Side-chain changes in a nanobody against a Roadblock/LAMTOR2 domain

The target was a Roadblock/LAMTOR2 domain-containing protein from an insect (Endopterygota), possibly one domain of a longer chain.

Target sequence: MTDDVKRFFHNIRKRVAGLNCIIITDRDGVPLMKVGDDKSLGMIMKPSFHTTFTMATEQSNKLGLGRNRNIISIYTGYQVVQMNKLPLLVTFIGTESCNIGHILALDQQIEMVLDEVKVAVTET

The binder was a 115-residue nanobody, numbered sequentially rather than by an antibody scheme.

Starting sequence: QVQLVESGGGLVQAGGSLRLSCAASGFDSSSQDMYWYRQAPGKEREWVAAIGSEDSGKEYADSVKGRFTISRDNAKNTVYLQMNSLKPEDTAVYYCYVLDEIPYWGQGTQVTVSA

Modelled complex:
């Protein structure tokens, strides 16, 4: 993971209102990069959380609407956006007031930046 | 410099037990989430177990739940994987993993379970 990629996500965290942390994992939930508050990351860093996302995506893919791109989960105190950028997963965690629309608007920029990371993960 | 060194692998009969160790240096293992992965010949690397920072929790893959236990000894800066009721399907190279600014993998330790 290059410093440029980490700097890109660091800037996103600062620009998006209410965004606490960003985590990039592989499809098995192995954390490859994290930006933001480490204390809130314990919930996201659990591979069982990522396994749940993978299972939800697989079920969603069966609806005949194509491959699921994002799962958005809204809770009393948190909002979570999980972007499927296989072989990578990107998880955004924010407060209940987090501007998740802003996160979704960044989809193409995120895709472009992650192409460098995808090559590194594939080669391991 | 961050370094992870696995040990404790070997040959064991089915139904037996092994304890793997992951000695960490260059960082405080209690401040990070720590993971065990394994890779069998011809297969992709798969997650086995995780222990959270500050001992905040433990997680296991369904295939090992109830048989494997992850733990940490903060005084020795070492993470363990206790493997009980071993099956031939558990045969693999076992890797310790940490994300400390960047990814770090250990060299791996071979576990072979004979029928």
């Amino acid at each position: 993971m290059t410093d440029d990629v980490k700097r890109f996500f660091h800037n996103i965290r600062k620009r998006v209102a209410g965004l606490n942390c960003i985590i990039i994992t592989d499809r098995d939930g192995v954390p490859l990069m994290k930006v933001g508050d480490d204390k809130s990351l314990g919930m996201i860093m659990k591979p069982s959380f990522h396994t749940t996302f993978t299972m939800a995506t697989e079920q969603s893919n069966k609806l005949g609407l194509g491959r699921n791109r994002n799962i958005i989960s809204i809770y009393t105190g948190y909002q979570v956006v999980q972007m499927n950028k296989l072989p990578l997963l990107v998880t955004f965690i924010g407060t209940e007031s987090c501007n998740i629309g802003h996160i979704l608007a960044l989809d193409q920029q995120i895709e472009m930046v992650l192409d460098e990371v995808k090559v590194a993960v594939t080669e391991t | 410099q961050v370094q992870l060194v696995e040990s404790g692998g070997g040959l064991v009969q089915a139904g037996g037990s092994l304890r793997l160790s992951c000695a960490a240096s260059g960082f405080d293992s209690s401040s990070q989430d720590m993971y065990w992965y394994r890779q069998a010949p011809g297969k992709e690397r798969e997650w086995v177990a995780a222990i959270g920072s500050e001992d905040s929790g433990k997680e296991y893959a369904d295939s090992v739940k109830g048989r494997f236990t992850i733990s940490r000894d903060n005084a020795k800066n070492t993470v363990y994987l206790q493997m009980n009721s071993l099956k031939p399907e558990d045969t693999a190279v076992y890797y310790c993993y940490v994300l400390d600014e960047i990814p770090y993998w250990g060299q791996g330790t071979q576990v072979t379970v004979s029928a």

The target site centered on a loop and strand running from Asp26 to Lys34, including the nonpolar Val30, Pro31, Leu32 and Met33. It extended to the segment from Met45 to Ser48 and to a helical Lys6. All structures and binding outcomes here were computed, and none was measured. Each mutant was built on and compared with the best design so far, called the working design. Residues belong to the binder unless assigned to the target.

Mutant 1 had glutamate in place of Asp33 and alanine in place of Tyr35, both in CDR1. The aspartate had rested against target Met45, and the tyrosine against target Pro31 and Pro47. The pair was expected to reduce affinity greatly, and no reliable complex emerged. Losing a ring that spanned both prolines was a plausible cause.

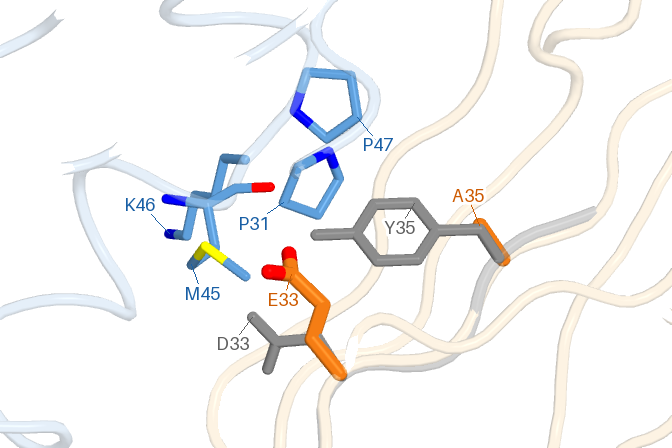
Asp33Glu and Tyr35Ala on the earlier pose near target Pro31, Met45 and Pro47, with old side chains gray, new ones orange and target residues blue. Only one of the repeated predictions is pictured each time, with dashes for its possible hydrogen bonds; a bond that most other predictions lack is treated as absent in the text.

Mutant 2 carried aspartate in place of Leu99 and methionine in place of Pro103, both in CDR3. The leucine had lain along target Pro31 to Lys34, while the proline grazed target Leu32. A large reduction in affinity was predicted, with the binder's placement uncertain. A charge probably suited this largely nonpolar stretch poorly.

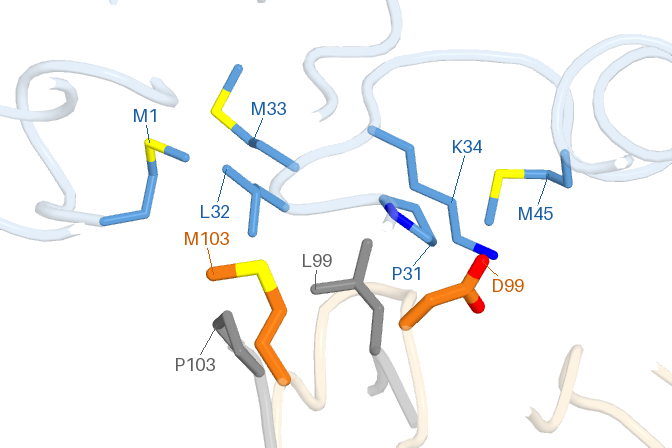
Leu99Asp and Pro103Met on the earlier pose, beside target Pro31 to Lys34.

Mutant 3 put glutamate in place of Tyr35 and aspartate in place of Tyr97. Both rings had touched target Pro31, and Tyr97, at the base of CDR3, also hydrogen-bonded to its backbone and contacted target Val30. Expected affinity fell sharply, and no dependable arrangement was found. Carboxylates are costly to bury and likely could not replace the aromatic surfaces.

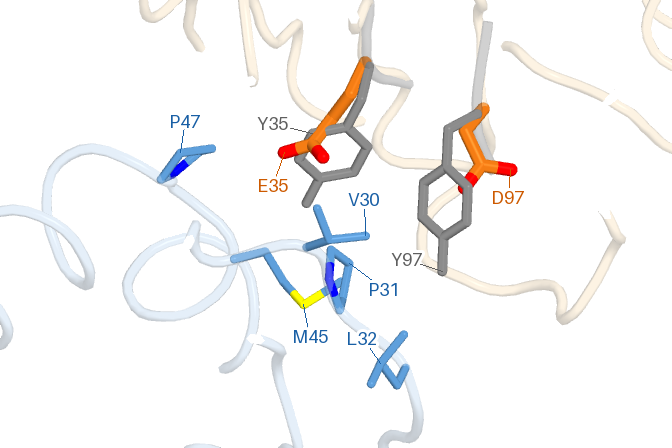
Tyr35Glu and Tyr97Asp on the earlier pose, with target Val30, Pro31 and Pro47.

Mutant 4 had leucine in place of Gly52 and aspartate in place of Glu59, both in CDR2. The glycine had made no lasting contact, and the glutamate had leaned on target Lys46. These changes were expected to enhance affinity, and the mutant became the working design. Leu52 met target Met45 and Lys46, while Asp59 touched target Lys46 and Pro47 and hydrogen-bonded to the backbone and side chain of target Ser48. The binder shifted, bringing Tyr35 onto target Val30 and giving framework Tyr37 and Trp47 hydrogen bonds to target Asp26 and Asp28, respectively. Tyr97 kept its hydrogen bond but no longer lay against target Pro31, and Glu101 lost its salt bridge to target Lys6. Added nonpolar contact and a better-placed carboxylate may both have helped.

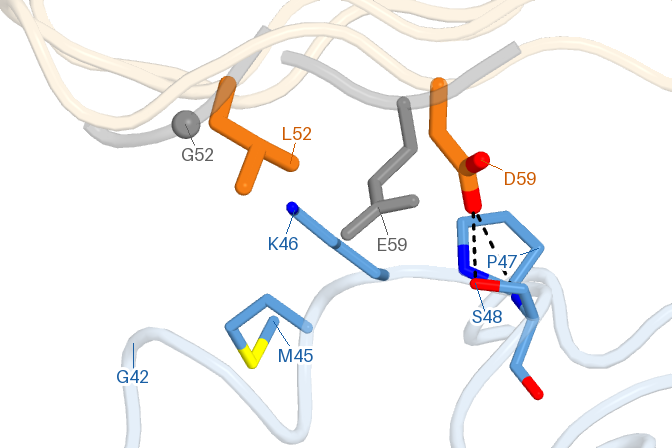
Gly52Leu and Glu59Asp beside target Met45, Lys46, Pro47 and Ser48.

Mutant 5 placed methionine at Asp33 and aspartate at Lys58 (CDR2), positions that had only brushed target Met45 and Lys46, respectively. The combination was expected to reduce affinity. Met33 of the binder settled against target Met45, but Leu52 lost that contact, suggesting competition for one surface. Asp58 remained marginal, and the salt bridge from framework Glu44 to target Arg27 disappeared.

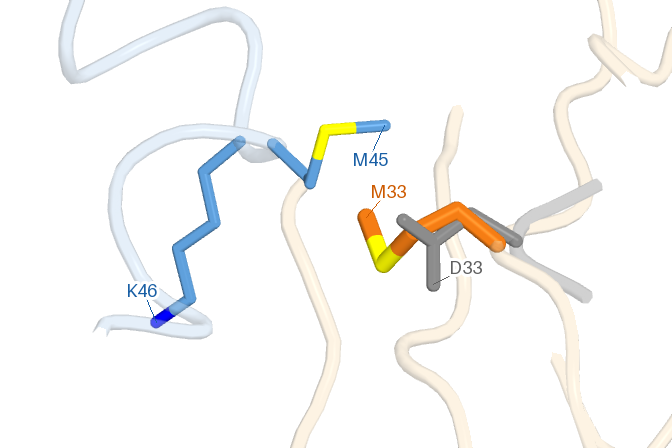
Asp33Met near target Met45 and Lys46.

Mutant 6 had glutamate in place of Asp33, which skimmed target Met45, and valine in place of Leu99, which covered target Pro31 to Met33. Predicted affinity was greatly reduced, and the complex was poorly defined. Valine may have been too short to reach the strand, though the glutamate could also have contributed.

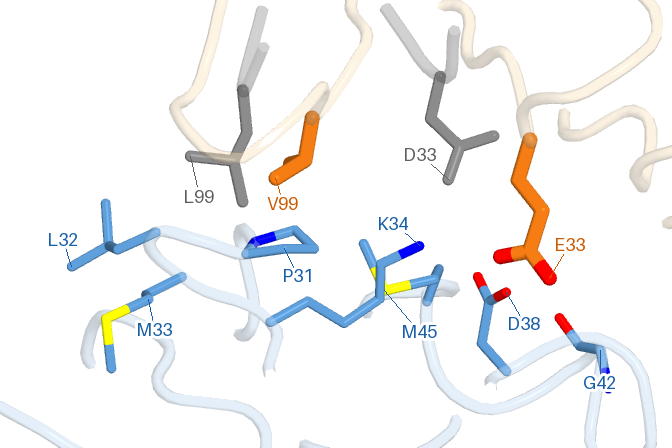
Leu99Val and Asp33Glu with target Pro31 to Lys34 and Met45.

Mutant 7 carried glycine in place of both Ser30 (CDR1) and Glu54 (CDR2), neither of which had consistently touched the target. Affinity was expected to stay about the same, and the working design was retained. The glycines also stayed clear of the target, consistent with positions outside the interface.

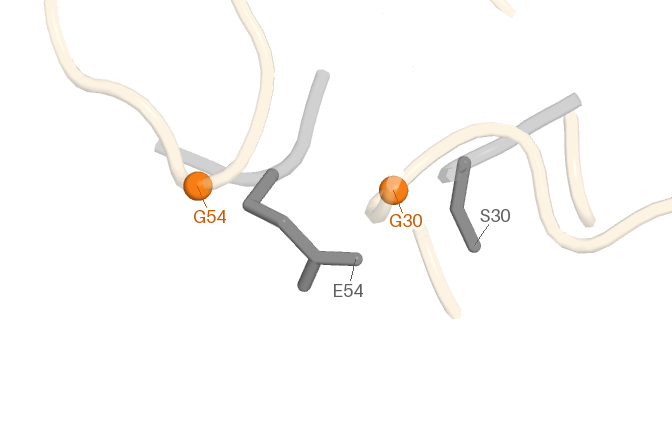
Ser30Gly and Glu54Gly, with no target residue close enough to draw.

Mutant 8 put serine in place of Leu52 and isoleucine in place of Tyr97. The leucine had contacted target Met45 and Lys46, and the tyrosine target Val30 and the Pro31 backbone. A steep drop in affinity was predicted. Neither replacement held a contact, and the binder moved, pulling Tyr35 off target Val30 and Pro31 and bringing Glu44 near the like-charged target Asp28. New hydrogen bonds from Glu101 to target His10 and Lys34 evidently did not compensate.

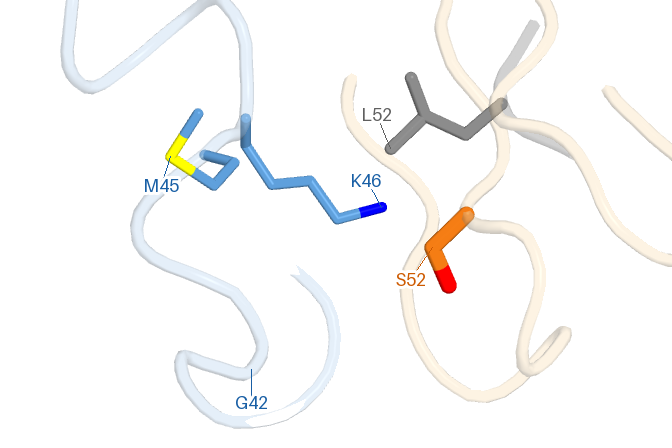
Leu52Ser near target Gly42, Met45 and Lys46.

Mutant 9 had aspartate in place of Leu52 and glutamate in place of Asp59, residues that together spanned target Met45 to Ser48. This was expected to reduce affinity greatly. Asp52 found no partner, and Glu59 still bonded to target Ser48 but lost the backbone hydrogen bond and the contact with target Pro47. The binder shifted, and Tyr37 released target Asp26. These losses apparently outweighed new salt bridges from framework Arg45 to target Asp26 and Asp28.

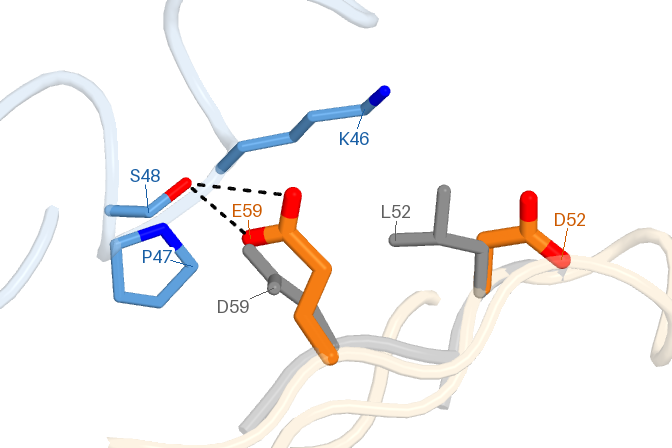
Asp59Glu and Leu52Asp near target Lys46, Pro47 and Ser48, with the old binder laid onto the new pose.

Mutant 10 carried isoleucine in place of Tyr35, which touched target Val30, Pro31 and Pro47, and methionine in place of Leu99, which lay along target Pro31 to Met33. Modelled affinity was much reduced. Met99 reached further, to target Lys34 and Met45, but Ile35 only grazed target Met45. The binder repositioned and lost its framework hydrogen bonds to target Asp26 and Asp28, suggesting that nonpolar character alone could not replace the ring.

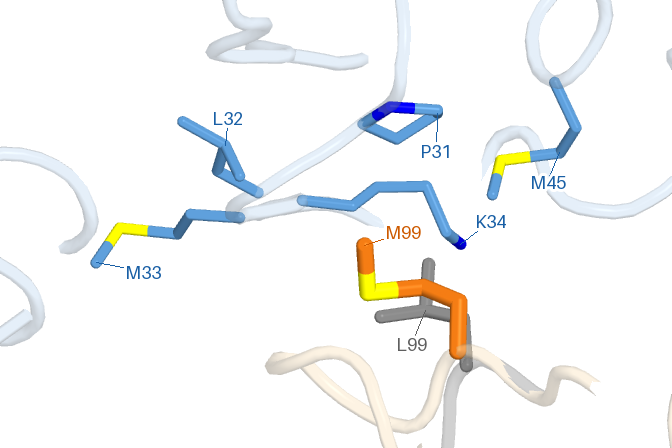
Leu99Met with target Pro31 to Lys34 and Met45, with the old binder laid onto the new pose.

Mutant 11 had lysine in place of Tyr97, the partner of target Val30 and the Pro31 backbone, and isoleucine in place of Pro103, which brushed target Leu32. The expected loss of affinity was large. Both new residues made only glancing contact, while Tyr35 left target Pro47 and Leu99 left target Pro31. The ring at position 97 may therefore have supported its neighbors.

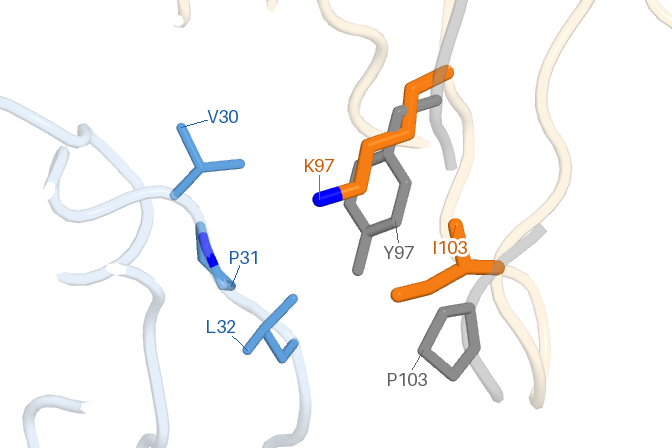
Tyr97Lys and Pro103Ile beside target Val30, Pro31 and Leu32.

Mutant 12 put valine in place of Asp59 and histidine in place of Tyr97, which had hydrogen-bonded to target Ser48 and Pro31, respectively. Affinity was expected to fall greatly, and the binder could not be placed with confidence. Valine's side chain cannot hydrogen-bond, and histidine probably lacked tyrosine's reach.

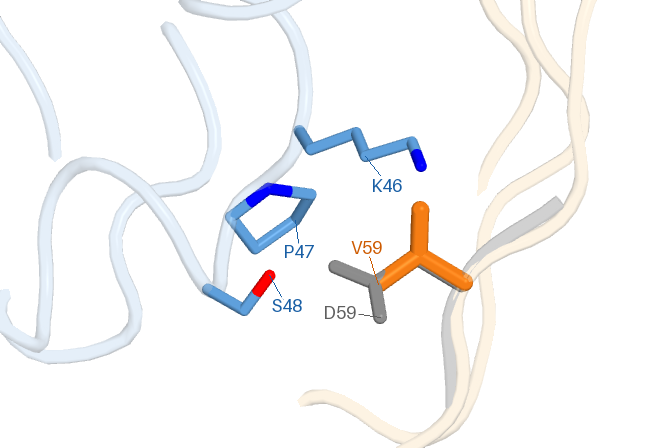
Asp59Val on the earlier pose, with target Lys46, Pro47 and Ser48.

Mutant 13 had glutamate in place of Tyr35, which covered target Val30, Pro31 and Pro47, and alanine in place of Asp59, the partner of target Ser48. The prediction was a severe reduction in affinity, without a trustworthy complex. Either a charge among the prolines or the missing hydrogen bonds could have been responsible.

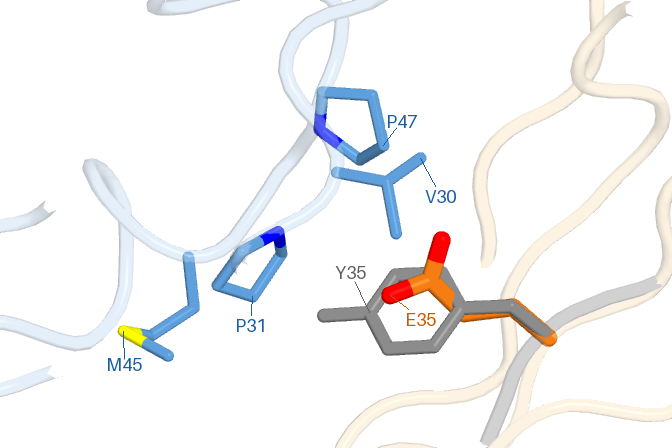
Tyr35Glu on the earlier pose, with target Val30, Pro31, Met45 and Pro47.

Mutant 14 carried valine in place of both Tyr35 and Leu99, which shared contact with target Pro31. Far weaker affinity was expected, and no well-defined binding mode appeared. Both replacements were nonpolar but smaller, pointing to size and shape as likely requirements.

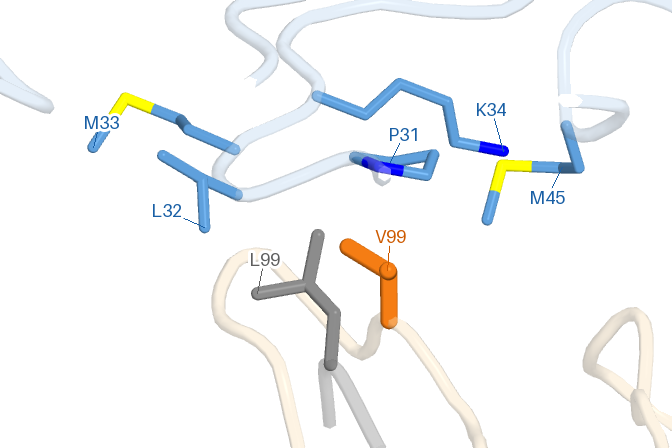
Leu99Val beside target Pro31 to Lys34 and Met45.

Mutant 15 had glycine in place of Asp33 and leucine in place of Glu101 (CDR3), residues in only slight contact with target Met45 and Lys6, respectively. These changes were expected to reduce affinity greatly, leaving the complex unresolved. The light contacts they removed did not explain so large an effect.

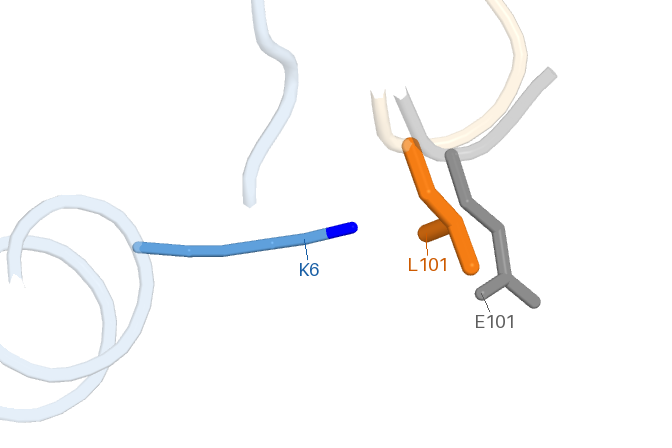
Glu101Leu on the earlier pose, near target Lys6.

Mutant 16 put aspartate in place of both Ser29 (CDR1), which had no stable contact, and Glu101, which grazed target Lys6. Enhanced affinity was predicted, and this mutant became the working design. Asp101 formed a salt bridge and a backbone hydrogen bond with target Lys6, while Asp29 stayed off the target. Asp59 sat closer against target Ser48, and Glu44 lost its bridge to target Arg27. The shorter acid at position 101 was the likelier contributor, although it was not tested alone.

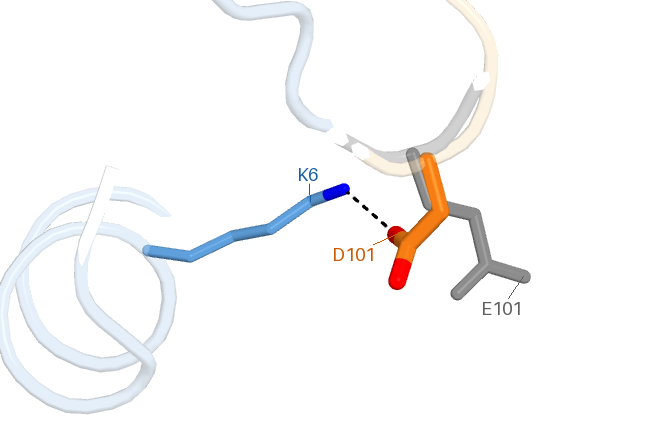
Glu101Asp beside target Lys6.

Mutant 17 had asparagine in place of Gly57 (CDR2), which skimmed target Lys46, and arginine in place of Tyr97, which engaged target Val30 and Pro31. Expected affinity dropped substantially. Asn57 met target Lys46 and Glu44 regained target Arg27, but Arg97 held no contact. Leu99 left target Met33 and Asp101 lost its backbone hydrogen bond, again suggesting that the tyrosine steadied CDR3.

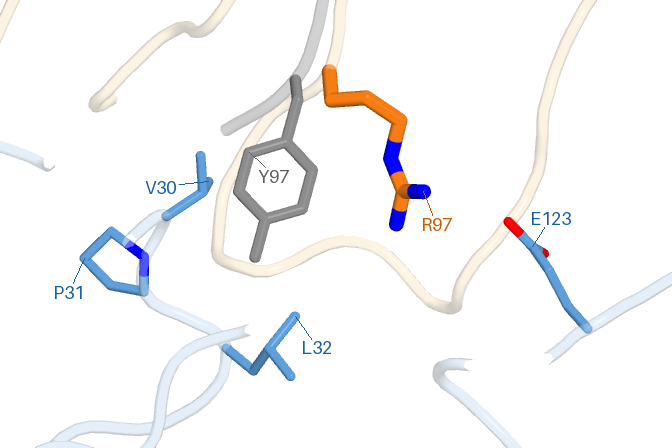
Tyr97Arg with target Val30, Pro31, Leu32 and Glu123.

The best design overall was mutant 16, combining Asp29, Leu52, Asp59 and Asp101. Its interface was modelled with confidence, and its expected affinity was far above that of the starting design.

Final sequence: QVQLVESGGGLVQAGGSLRLSCAASGFDDSSQDMYWYRQAPGKEREWVAAILSEDSGKDYADSVKGRFTISRDNAKNTVYLQMNSLKPEDTAVYYCYVLDDIPYWGQGTQVTVSA

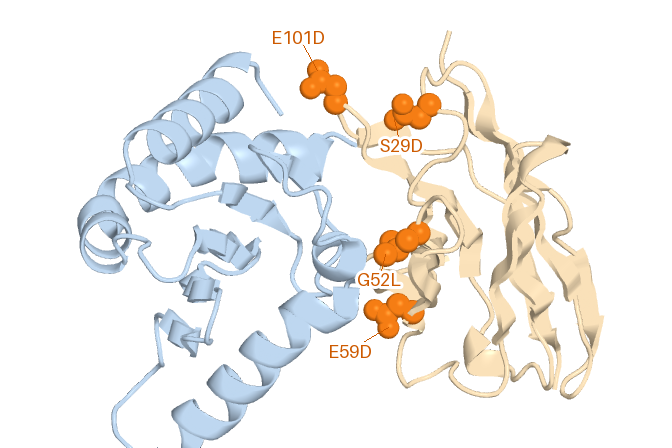
The final complex, with the target pale blue, the binder pale orange and side chains differing from the start as orange spheres.

The predictions favored a nonpolar core, with Tyr35 over target Val30, Pro31 and Pro47, Tyr97 against target Val30 and bonded to the Pro31 backbone, and Leu99 along target Pro31 to Met33. Around it, they favored leucine at position 52 for target Met45 and Lys46, and short acids at positions 59 and 101 for target Ser48 and Lys6. Framework Tyr37 and Trp47 completed the interface at target Asp26, Asp28 and Val30.

Because changes came in pairs, individual contributions remained inferences. The predictions nevertheless argued against charged or smaller residues at positions 35, 97 and 99, small polar residues at 52, and replacing Asp33 or removing the acids at 59 and 101. The Glu44 salt bridge to target Arg27 appeared dispensable.